The target is a YlxR domain-containing protein from Nocardiopsaceae, and the sequence used may represent one domain of it. The site considered here comprises helical segments and adjoining loops, including the C-terminal tail. All structures and binding effects below are computed predictions, not experimental measurements.

Target sequence: MRQRARLDASGRLSPVRTCVGCRSRAAQSDLVRLVVEDGVVTPDPTRRMPGRGAYLHSDPQCWESAERRKVWSRVFPVPAGGLDTSRVAARVAAASHVGVGQASR

Starting binder, a 119-residue nanobody: EVQLVESGGGLVQPGGSLRLSCAASGFTFSSHWMSWVRQAPGKGLEWVATINSKGSATDYVDSVKGRFTISRDNAKKSLYLQMNSLRAEDTAVYYCAKHPQGRGGEYSRGQGTLVTVSS

The two are predicted to dock like this:
């Protein structure tokens, strides 16, 4: 299968990837690349870290869907102690506040 | 109906501490990500901190890292913000905010609690 490119939110061409949370295709630059480093699922925003990558929207629902579906163990090797996904949750949290200025009482 | 009620604000000297609380009702608290946001007089809303549904991951705006701690108690449907080493620039109305359950959903917030840091 050949990878296709799409314009991202900034208008730049980017390869297409599938978000492991919502399973939608998106420009790679609209997703965060994730790799495993010492049992920790680690955001790789520059996409230079070695190893198998997975891609996720920085959105709470995509995070929760990935957790619910146990996606991490399907895409990454799992050590005896399990995978630590807390850094991905933290990055999603950092990105998720865009709409906070529109919060209503 | 979603309700978020903030409390614990007050007047405090620089270097002091406060603990804010937020009582939540009208939704499944344990399934929602939560945030604290604040609004200084005459300014827009500023994001302060976020905690995921399980409380296993948090993030903070750089200006409060190392001083503020967000936490939650899902059994009590409560969100907290421990604020230490307070500074004049922390003066604001602090709001508890509920994240939506999907992209494009709406955030909800309460009426807020006023924190004033003044010598």
């Amino acid at each position: 299968m050949r990878q296709r490119a799409r314009l991202d939110a900034s208008g730049r061409l980017s390869p297409v990837r599938t978000c492991v949370g919502c399973r939608s295709r998106a420009a790679q630059s609209d997703l965060v690349r994730l790799v495993v480093e010492d049992g920790v699922v680690t955001p790789d925003p520059t996409r230079r870290m070695p190893g198998r990558g997975a891609y996720l929207h920085s959105d709470p629902q995509c995070w929760e869907s990935a957790e619910r579906r146990k996606v991490w163990s399907r895409v990454f090797p799992v050590p005896a102690g399990g995978l630590d996904t807390s850094r991905v949750a933290a990055r999603v949290a950092a990105a998720s506040h865009v709409g906070v200025g529109q919060a209503s009482r | 109906e979603v309700q978020l009620v903030e409390s614990g604000g007050g007047l405090v000297q620089p270097g002091g501490s406060l603990r804010l609380s937020c009582a939540a009702s009208g939704f499944t608290f344990s399934s929602h990500w939560m945030s604290w946001v604040r609004q200084a007089p005459g300014k827009g809303l500023e994001w302060v901190a976020t905690i995921n549904s399980k409380g296993s991951a948090t993030d903070y705006v750089d200006s409060v890292k190392g001083r503020f701690t967000i936490s939650r108690d899902n059994a009590k449907k409560s969100l907290y913000l421990q604020m230490n080493s307070l500074r004049a620039e922390d003066t604001a109305v602090y709001y508890c905010a509920k994240h939506p359950q999907g992209r494009g959903g709406e955030y909800s917030r309460g009426q807020g609690t006023l924190v004033t840091v003044s010598s």

Numbering is sequential along each chain and follows no antibody scheme. All replacements are in the binder, and residues of the target are labelled as such. Each variant is made from and compared with the parent sequence, the best design at that point. The starting nanobody has no reliably predicted position on the target.

Binding after p.Trp33Tyr + p.Arg103Gly + p.Tyr107Asp is predicted to be weaker. The replacements shrink an aromatic side chain in CDR1 and make CDR3 more negative. Neither this variant nor the parent sequence is placed reliably, so contacts cannot explain the difference, and the parent sequence stays.

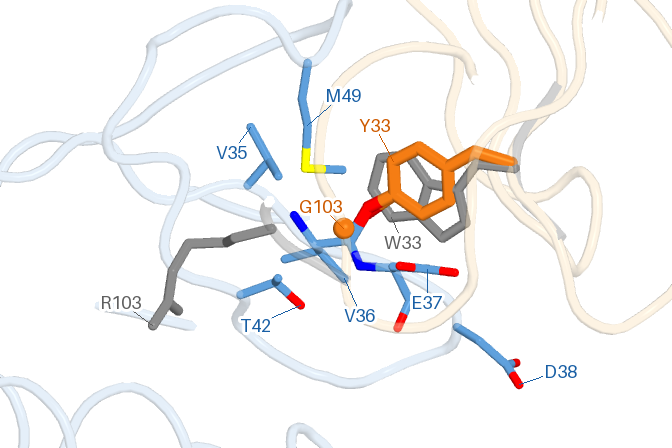
Close-up of p.Trp33Tyr + p.Arg103Gly near target Val35, Glu37 and Asp38, with the old binder laid onto the new pose, old side chains gray, new ones orange and target residues blue. Dashes in these pictures mark polar contacts in a single prediction; the text counts only contacts that most of the models share.

Per the run, p.Ser53Val + p.His99Leu appears to boost predicted binding greatly, and a defined complex emerges. In CDR2, Val53 rests against target Glu64 and hydrogen-bonds to it through the backbone. In CDR3, Leu99 lies against target His97. Both replacements add nonpolar surface that plausibly helps seat the loops, although their shares cannot be separated. The variant becomes the parent sequence.

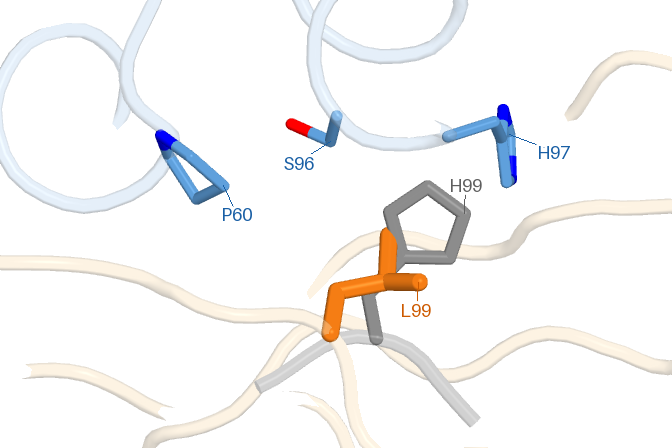
The p.His99Leu replacement with target Pro60, Ser96 and His97.

Per the model, p.Asn52Phe + p.Pro100Ser probably impairs recognition of the target severely. In the parent sequence, Asn52 of CDR2 hydrogen-bonds to target Glu64, and Pro100 of CDR3 grazes target Pro60 and Ser96. The variant has no dependable binding mode. A phenyl ring may crowd position 52, or losing proline may loosen CDR3. Neither replacement is kept.

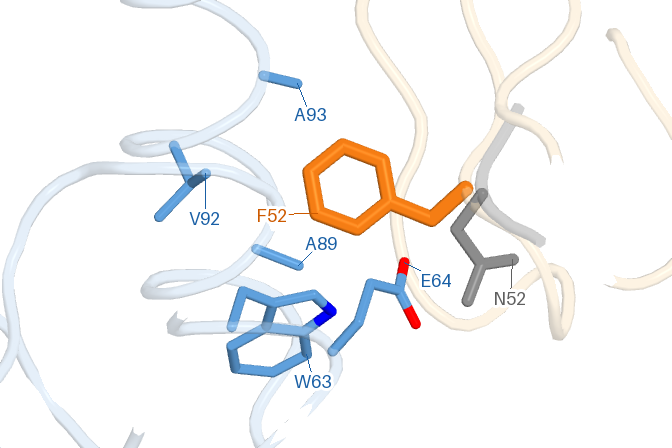
The p.Asn52Phe replacement with target Trp63, Glu64 and Ala89.

When p.Trp33His + p.Ser35Asn + p.Gly102Leu is applied, modelled contact with the target should weaken sharply. Trp33 of the parent sequence touches target Pro60, Trp63, Glu64, Ala89, Val92 and Ala93 and hydrogen-bonds to that glutamate. Ser35 hydrogen-bonds to target His97, and the Gly102 backbone to target Asp59 and Gln61. The variant cannot be placed with confidence and is dropped. One possible cause is that histidine is too small and polar to bridge two helices as tryptophan does.

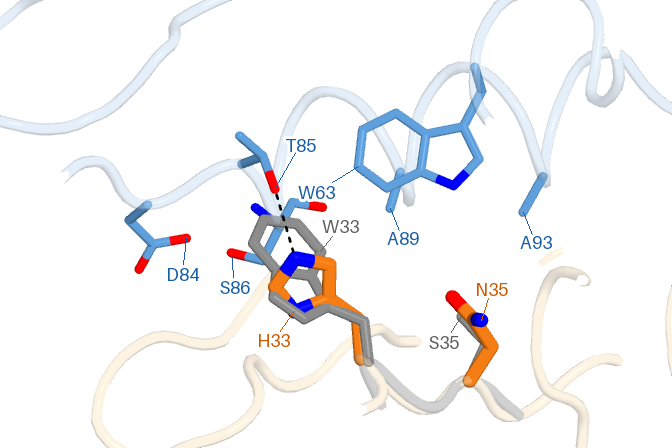
The p.Trp33His + p.Ser35Asn replacements near target Trp63, Ser86 and Ala89, with the old binder overlaid on the new pose.

Binding after p.Asn52Thr + p.Gln101Phe + p.Gly102Arg is predicted to be stronger. Position 52 trades its hydrogen bond to target Glu64 for packing against target Trp63. Gln101 touched target Pro60 and Gln61, whereas Phe101 meets the latter through packing and a backbone-to-backbone hydrogen bond. Arg102 leans on target Gln61 in place of glycine's backbone bonds, and Arg103 gains contact with target His57 and Asp59, including a hydrogen bond to the histidine. The benefit may come from either loop, and all three replacements are carried forward.

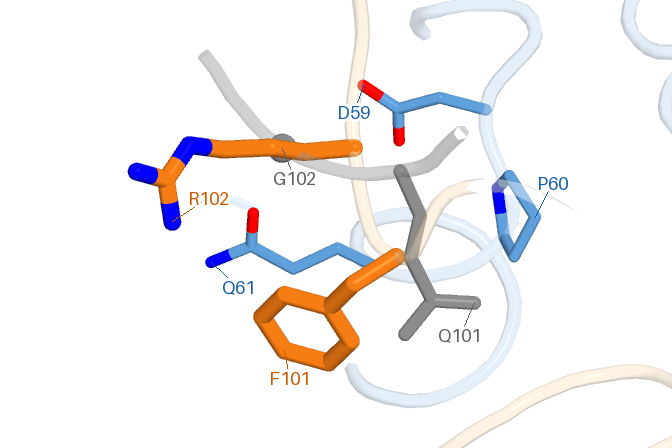
The p.Gln101Phe + p.Gly102Arg replacements with target Asp59, Pro60 and Gln61.

Per the run, p.Leu99Tyr + p.Ser108Thr appears to compromise predicted binding severely. Leu99 lies against target Ser96 and His97. Tyr99 instead touches target Pro60, Ala93 and Ser96 and hydrogen-bonds to the alanine's backbone, while Arg103 loses its bond to target His57. Position 108 makes no lasting contact in either form, so a poorly fitting ring at 99 is a plausible but unproven cause. The parent sequence stays.

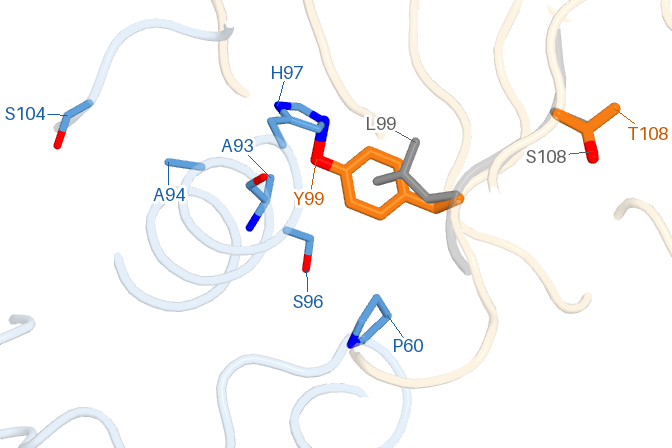
The p.Leu99Tyr + p.Ser108Thr replacements with target Pro60, Ala93, Ser96 and His97.

Per the model, p.Thr52Asn + p.Arg103Gln probably impairs recognition of the target greatly. Asn52 still meets target Trp63, but Gln103 gives up arginine's salt bridge to target Asp59 and hydrogen bond to target His57, touching target Ala95 instead. The binder shifts, and Phe101 no longer packs against target Gln61. A positive charge may help hold CDR3 beside the acidic residue. The variant is set aside.

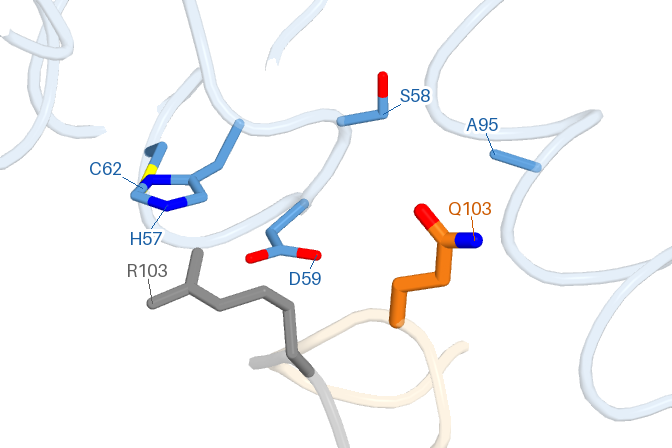
The p.Arg103Gln replacement with target His57, Asp59 and Ala95.

When p.Val53Ser + p.Phe101Gly is applied, modelled contact with the target should weaken. Ser53 keeps the backbone bond to target Glu64 but exchanges packing for another hydrogen bond. Gly101 loses the hold on target Gln61 and only brushes target Asp59 and Pro60. Arg102 moves toward target His57 and Asp59, while Trp33 loses packing with target Glu64 and Arg103 its bond to target His57. Glycine may leave CDR3 too flexible, and the pair is not kept.

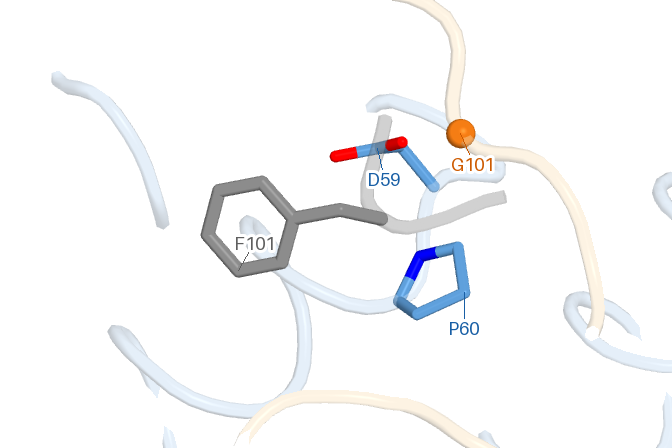
The p.Phe101Gly replacement near target Asp59 and Pro60, with the old binder overlaid on the new pose.

Binding after p.Ala57Phe + p.Phe101Gln is predicted to be stronger. In CDR2, Ala57 touched target Trp63, whereas Phe57 covers target Ser86, Ala89 and Ala90, whose small side chains plausibly offer a flat bed for a ring. Gln101 loses packing with target Gln61 but keeps the backbone bond, and Arg102 gains contact with target Asp59. The gain comes despite Arg103 leaving target His57 and binder Asp59 leaving target Ala90. This variant becomes the parent sequence.

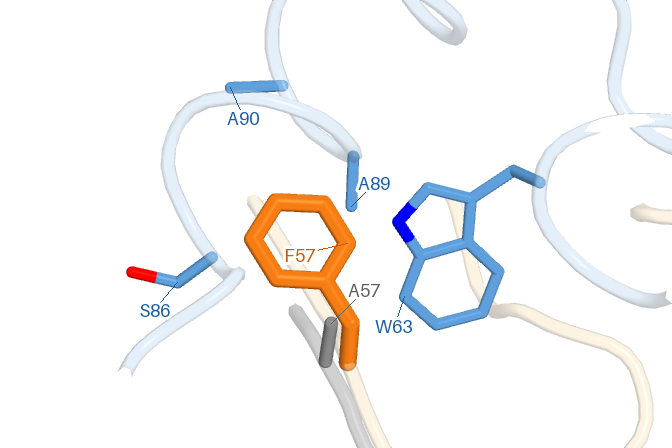
The p.Ala57Phe replacement with target Trp63, Ser86, Ala89 and Ala90.

Per the run, p.Thr52Ala + p.Val53Thr + p.Arg102Gly appears to be roughly neutral for predicted binding. Ala52 retains only faint contact with target Trp63, while Thr53 keeps valine's contacts with target Glu64 and adds a hydrogen bond. Gly102 forms backbone bonds to target Asp59 and Gln61 as Arg103 and Gln101 lose theirs. Gains and losses may cancel, and the parent sequence is retained.

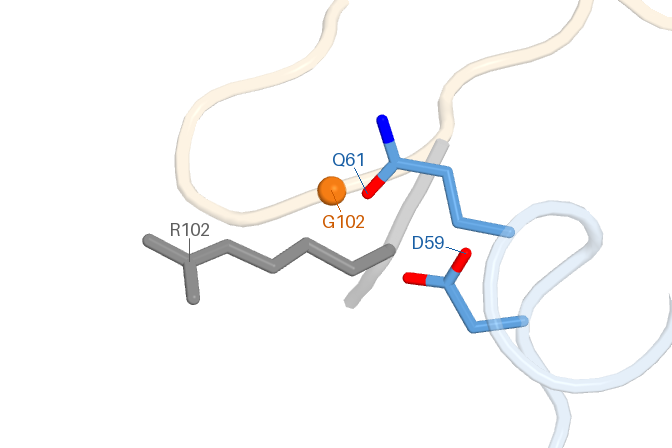
The p.Arg102Gly replacement with target Asp59 and Gln61.

Per the model, p.Phe57Pro + p.Leu99Phe probably impairs recognition of the target. Pro57 touches target Trp63 and Ser86 but no longer covers the two alanines. Phe99 turns from target His97 toward target Pro60 and Ala93. Framework Trp47 gains a hydrogen bond to target His97, but Ser35 loses its own, and Gln101 loses its backbone bond. Either altered fit could be responsible, and neither replacement is kept.

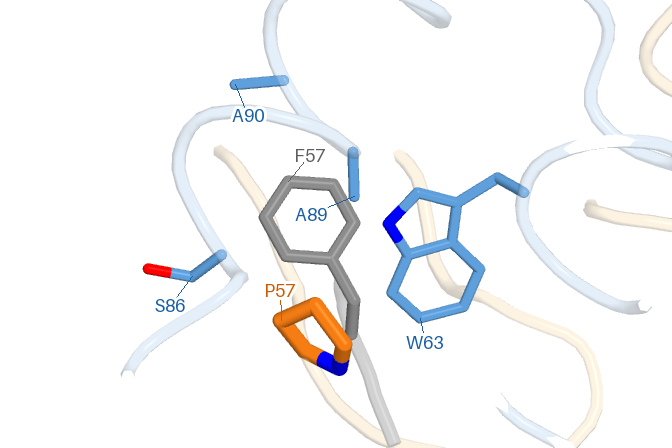
The p.Phe57Pro replacement with target Trp63, Ser86, Ala89 and Ala90.

When p.Ser35Ile + p.Phe57Asn + p.Tyr107Phe is applied, modelled contact with the target should weaken. Ile35 lacks the hydroxyl for bonding to target His97, and both Phe107 and Leu99 lose touch with that histidine, although Phe107 stays against target Val100. Asn57 meets target Trp63 and Ala89 but leaves target Ser86 and Ala90. A looser enclosure of the histidine and the missing ring may both contribute. The parent sequence stays.

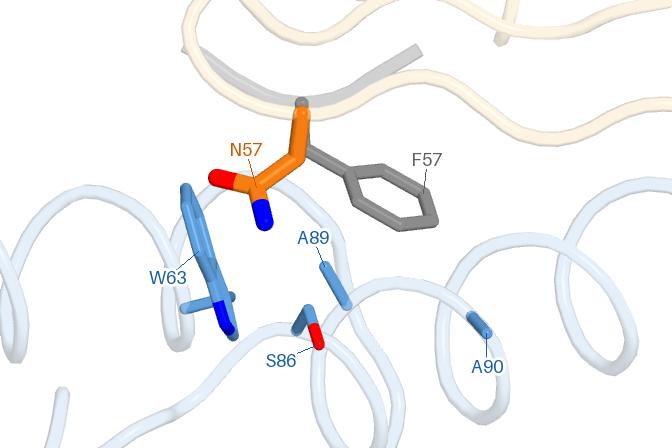
The p.Phe57Asn replacement with target Trp63, Ser86, Ala89 and Ala90.

Binding after p.Trp33Met + p.Gln101Phe is predicted to be much weaker. No reliable complex remains to preserve the broad packing at 33 or the backbone bond at 101. Because an earlier parent sequence accommodated Phe101, suspicion falls on methionine, which lacks both the flat face and the hydrogen-bond donor of the indole ring. The variant is dropped.

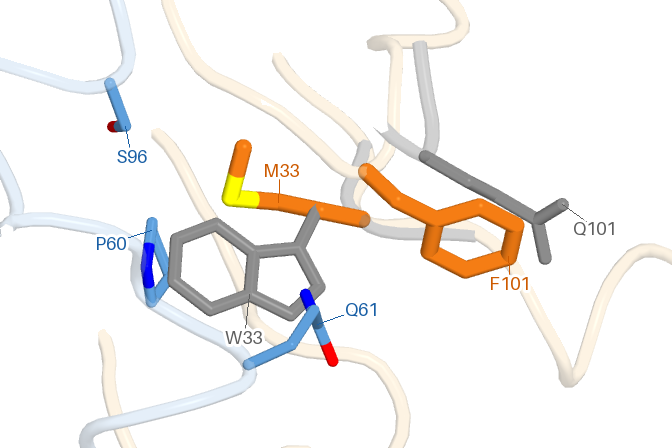
The p.Trp33Met + p.Gln101Phe replacements near target Pro60, Gln61 and Ser96, with the old binder overlaid on the new pose.

Per the run, p.Phe57Gln + p.Asp59Tyr appears to compromise predicted binding. Binder Asp59, in CDR2, forms a salt bridge with target Arg105. Tyr59 exchanges this for packing against target Ala89, Ala90 and Ala93 and a hydrogen bond to the backbone of target Ser86. Gln57 touches target Trp63, Ser86 and Ala89, while Arg102 and Arg103 lose contacts with target Asp59. The new contacts apparently do not repay the lost charge pair and phenyl ring, and the parent sequence stays.

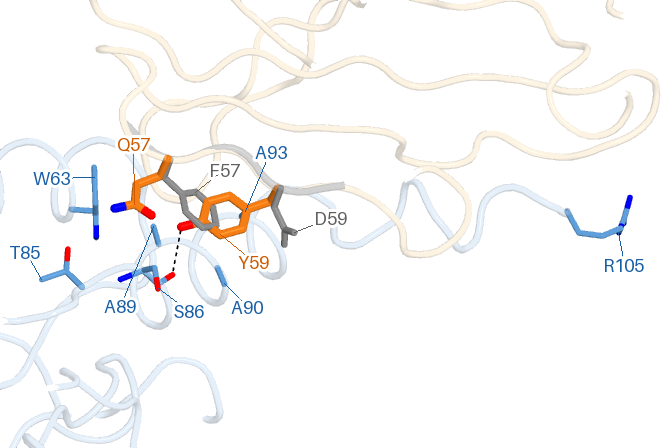
The p.Phe57Gln + p.Asp59Tyr replacements with target Ser86, Ala89, Ala90 and Arg105.

Per the model, p.Ser35Asn + p.Ser56Arg probably leaves recognition of the target largely intact. Asn35 loses the hydrogen bond to target His97, and Arg56 in CDR2 finds no stable partner where serine skimmed target Trp63. New contacts, including Leu45 with target Ser104 and Leu99 with target Val100, may compensate. The Ser35 bond thus seems dispensable here, but the variant is not adopted.

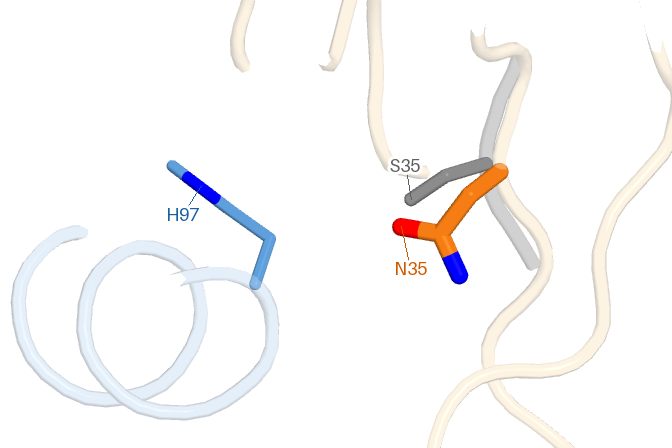
The p.Ser35Asn replacement with target His97.

When p.Asp59Trp + p.Arg102Asn is applied, modelled contact with the target should weaken. Trp59 gives up the salt bridge to target Arg105 and covers target Ala89, Ala90 and Ala93, while Phe57 and Thr50 each lose contact with one of those alanines. The large ring may therefore compete with its neighbours. Asn102 swaps packing against target Asp59 for a hydrogen bond to target Gln61. Neither replacement is kept.

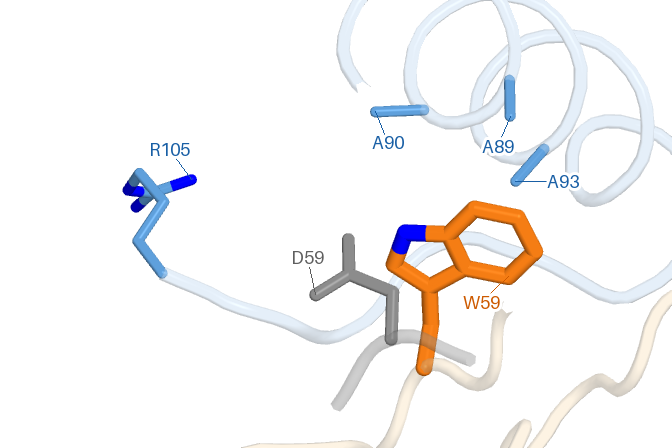
The p.Asp59Trp replacement with target Ala89, Ala90, Ala93 and Arg105.

Binding after p.Leu99Tyr + p.Tyr107Leu is predicted to be weaker. Tyr99 preserves leucine's contacts with target Ser96 and His97. Tyr107 lay against target His97 and Val100, but Leu107 scarcely reaches the valine. Ser35 also loses its bond to target His97, and Thr50 its contact with target Ala93. A poorer fit around the histidine is again plausible, and the parent sequence stays.

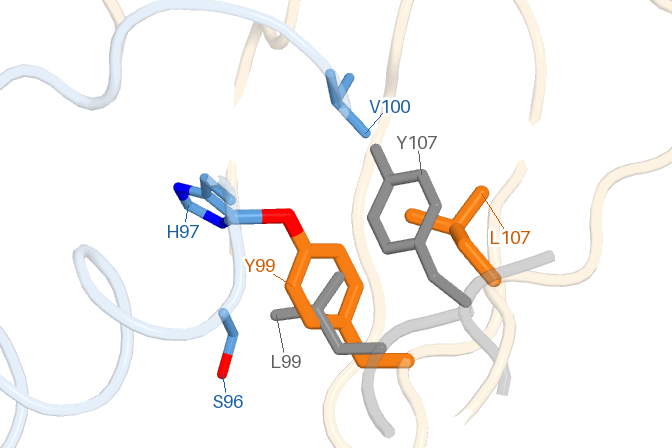
The p.Leu99Tyr + p.Tyr107Leu replacements with target Ser96, His97 and Val100.

Per the run, p.Trp33Met + p.Pro100Ile appears to compromise predicted binding severely. The variant removes the indole spanning two target helices and the proline that grazes target Pro60 and Ser96, and it has no trustworthy placement. Loss of the indole is a likely cause, although a reshaped CDR3 may contribute. The variant is dropped.

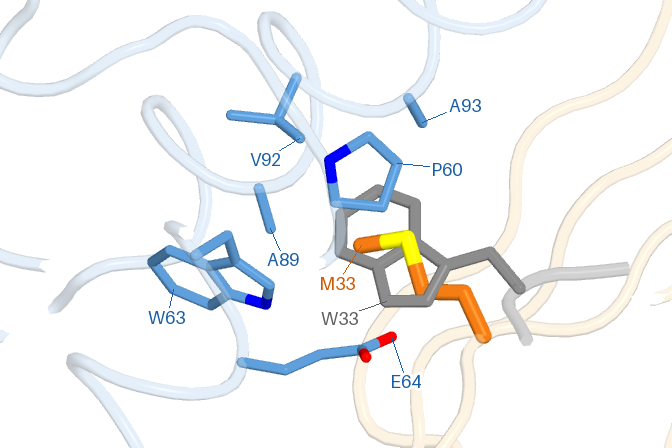
The p.Trp33Met replacement with target Pro60, Trp63, Glu64, Ala89, Val92 and Ala93.

The highest-ranked design carries p.Asn52Thr + p.Ser53Val + p.Ala57Phe + p.His99Leu + p.Gly102Arg, with position 101 back at glutamine. Its predicted binding is far better than that of the starting nanobody, and its interface is modelled with confidence.

Final sequence: EVQLVESGGGLVQPGGSLRLSCAASGFTFSSHWMSWVRQAPGKGLEWVATITVKGSFTDYVDSVKGRFTISRDNAKKSLYLQMNSLRAEDTAVYYCAKLPQRRGGEYSRGQGTLVTVSS

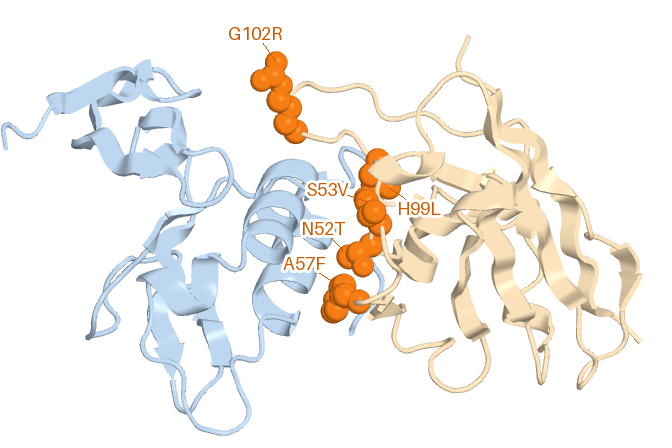
The whole final complex, with the target pale blue, the binder pale orange and side chains that differ from the start as orange spheres.

The predictions favor a binder that covers the target's helices with nonpolar side chains and places complementary charges beside them. Tryptophan at 33 makes the broadest contact, and phenylalanine at 57 suits the patch of target Ser86, Ala89 and Ala90. Leucine at 99 and tyrosine at 107 enclose target His97, assisted by Ser35. Compact residues at 52 and 53, such as threonine and valine, fit against target Trp63 and Glu64.

Among polar contacts, the predictions favor binder Asp59 opposite target Arg105 and binder Arg103 near target Asp59. Position 101 bonds through its backbone and accepts glutamine or phenylalanine, while 102 accepts arginine or glycine. Framework Leu45, Trp47, Val61 and Asp62 hold the target's tail, although none is varied here.

Because the replacements all come in groups, these preferences remain inferences. The predictions argue against replacing Trp33, Pro100, Phe57 or Tyr107, placing aromatic rings at 52, 59 or 99, putting glycine at 101, and removing the positive charge at 103.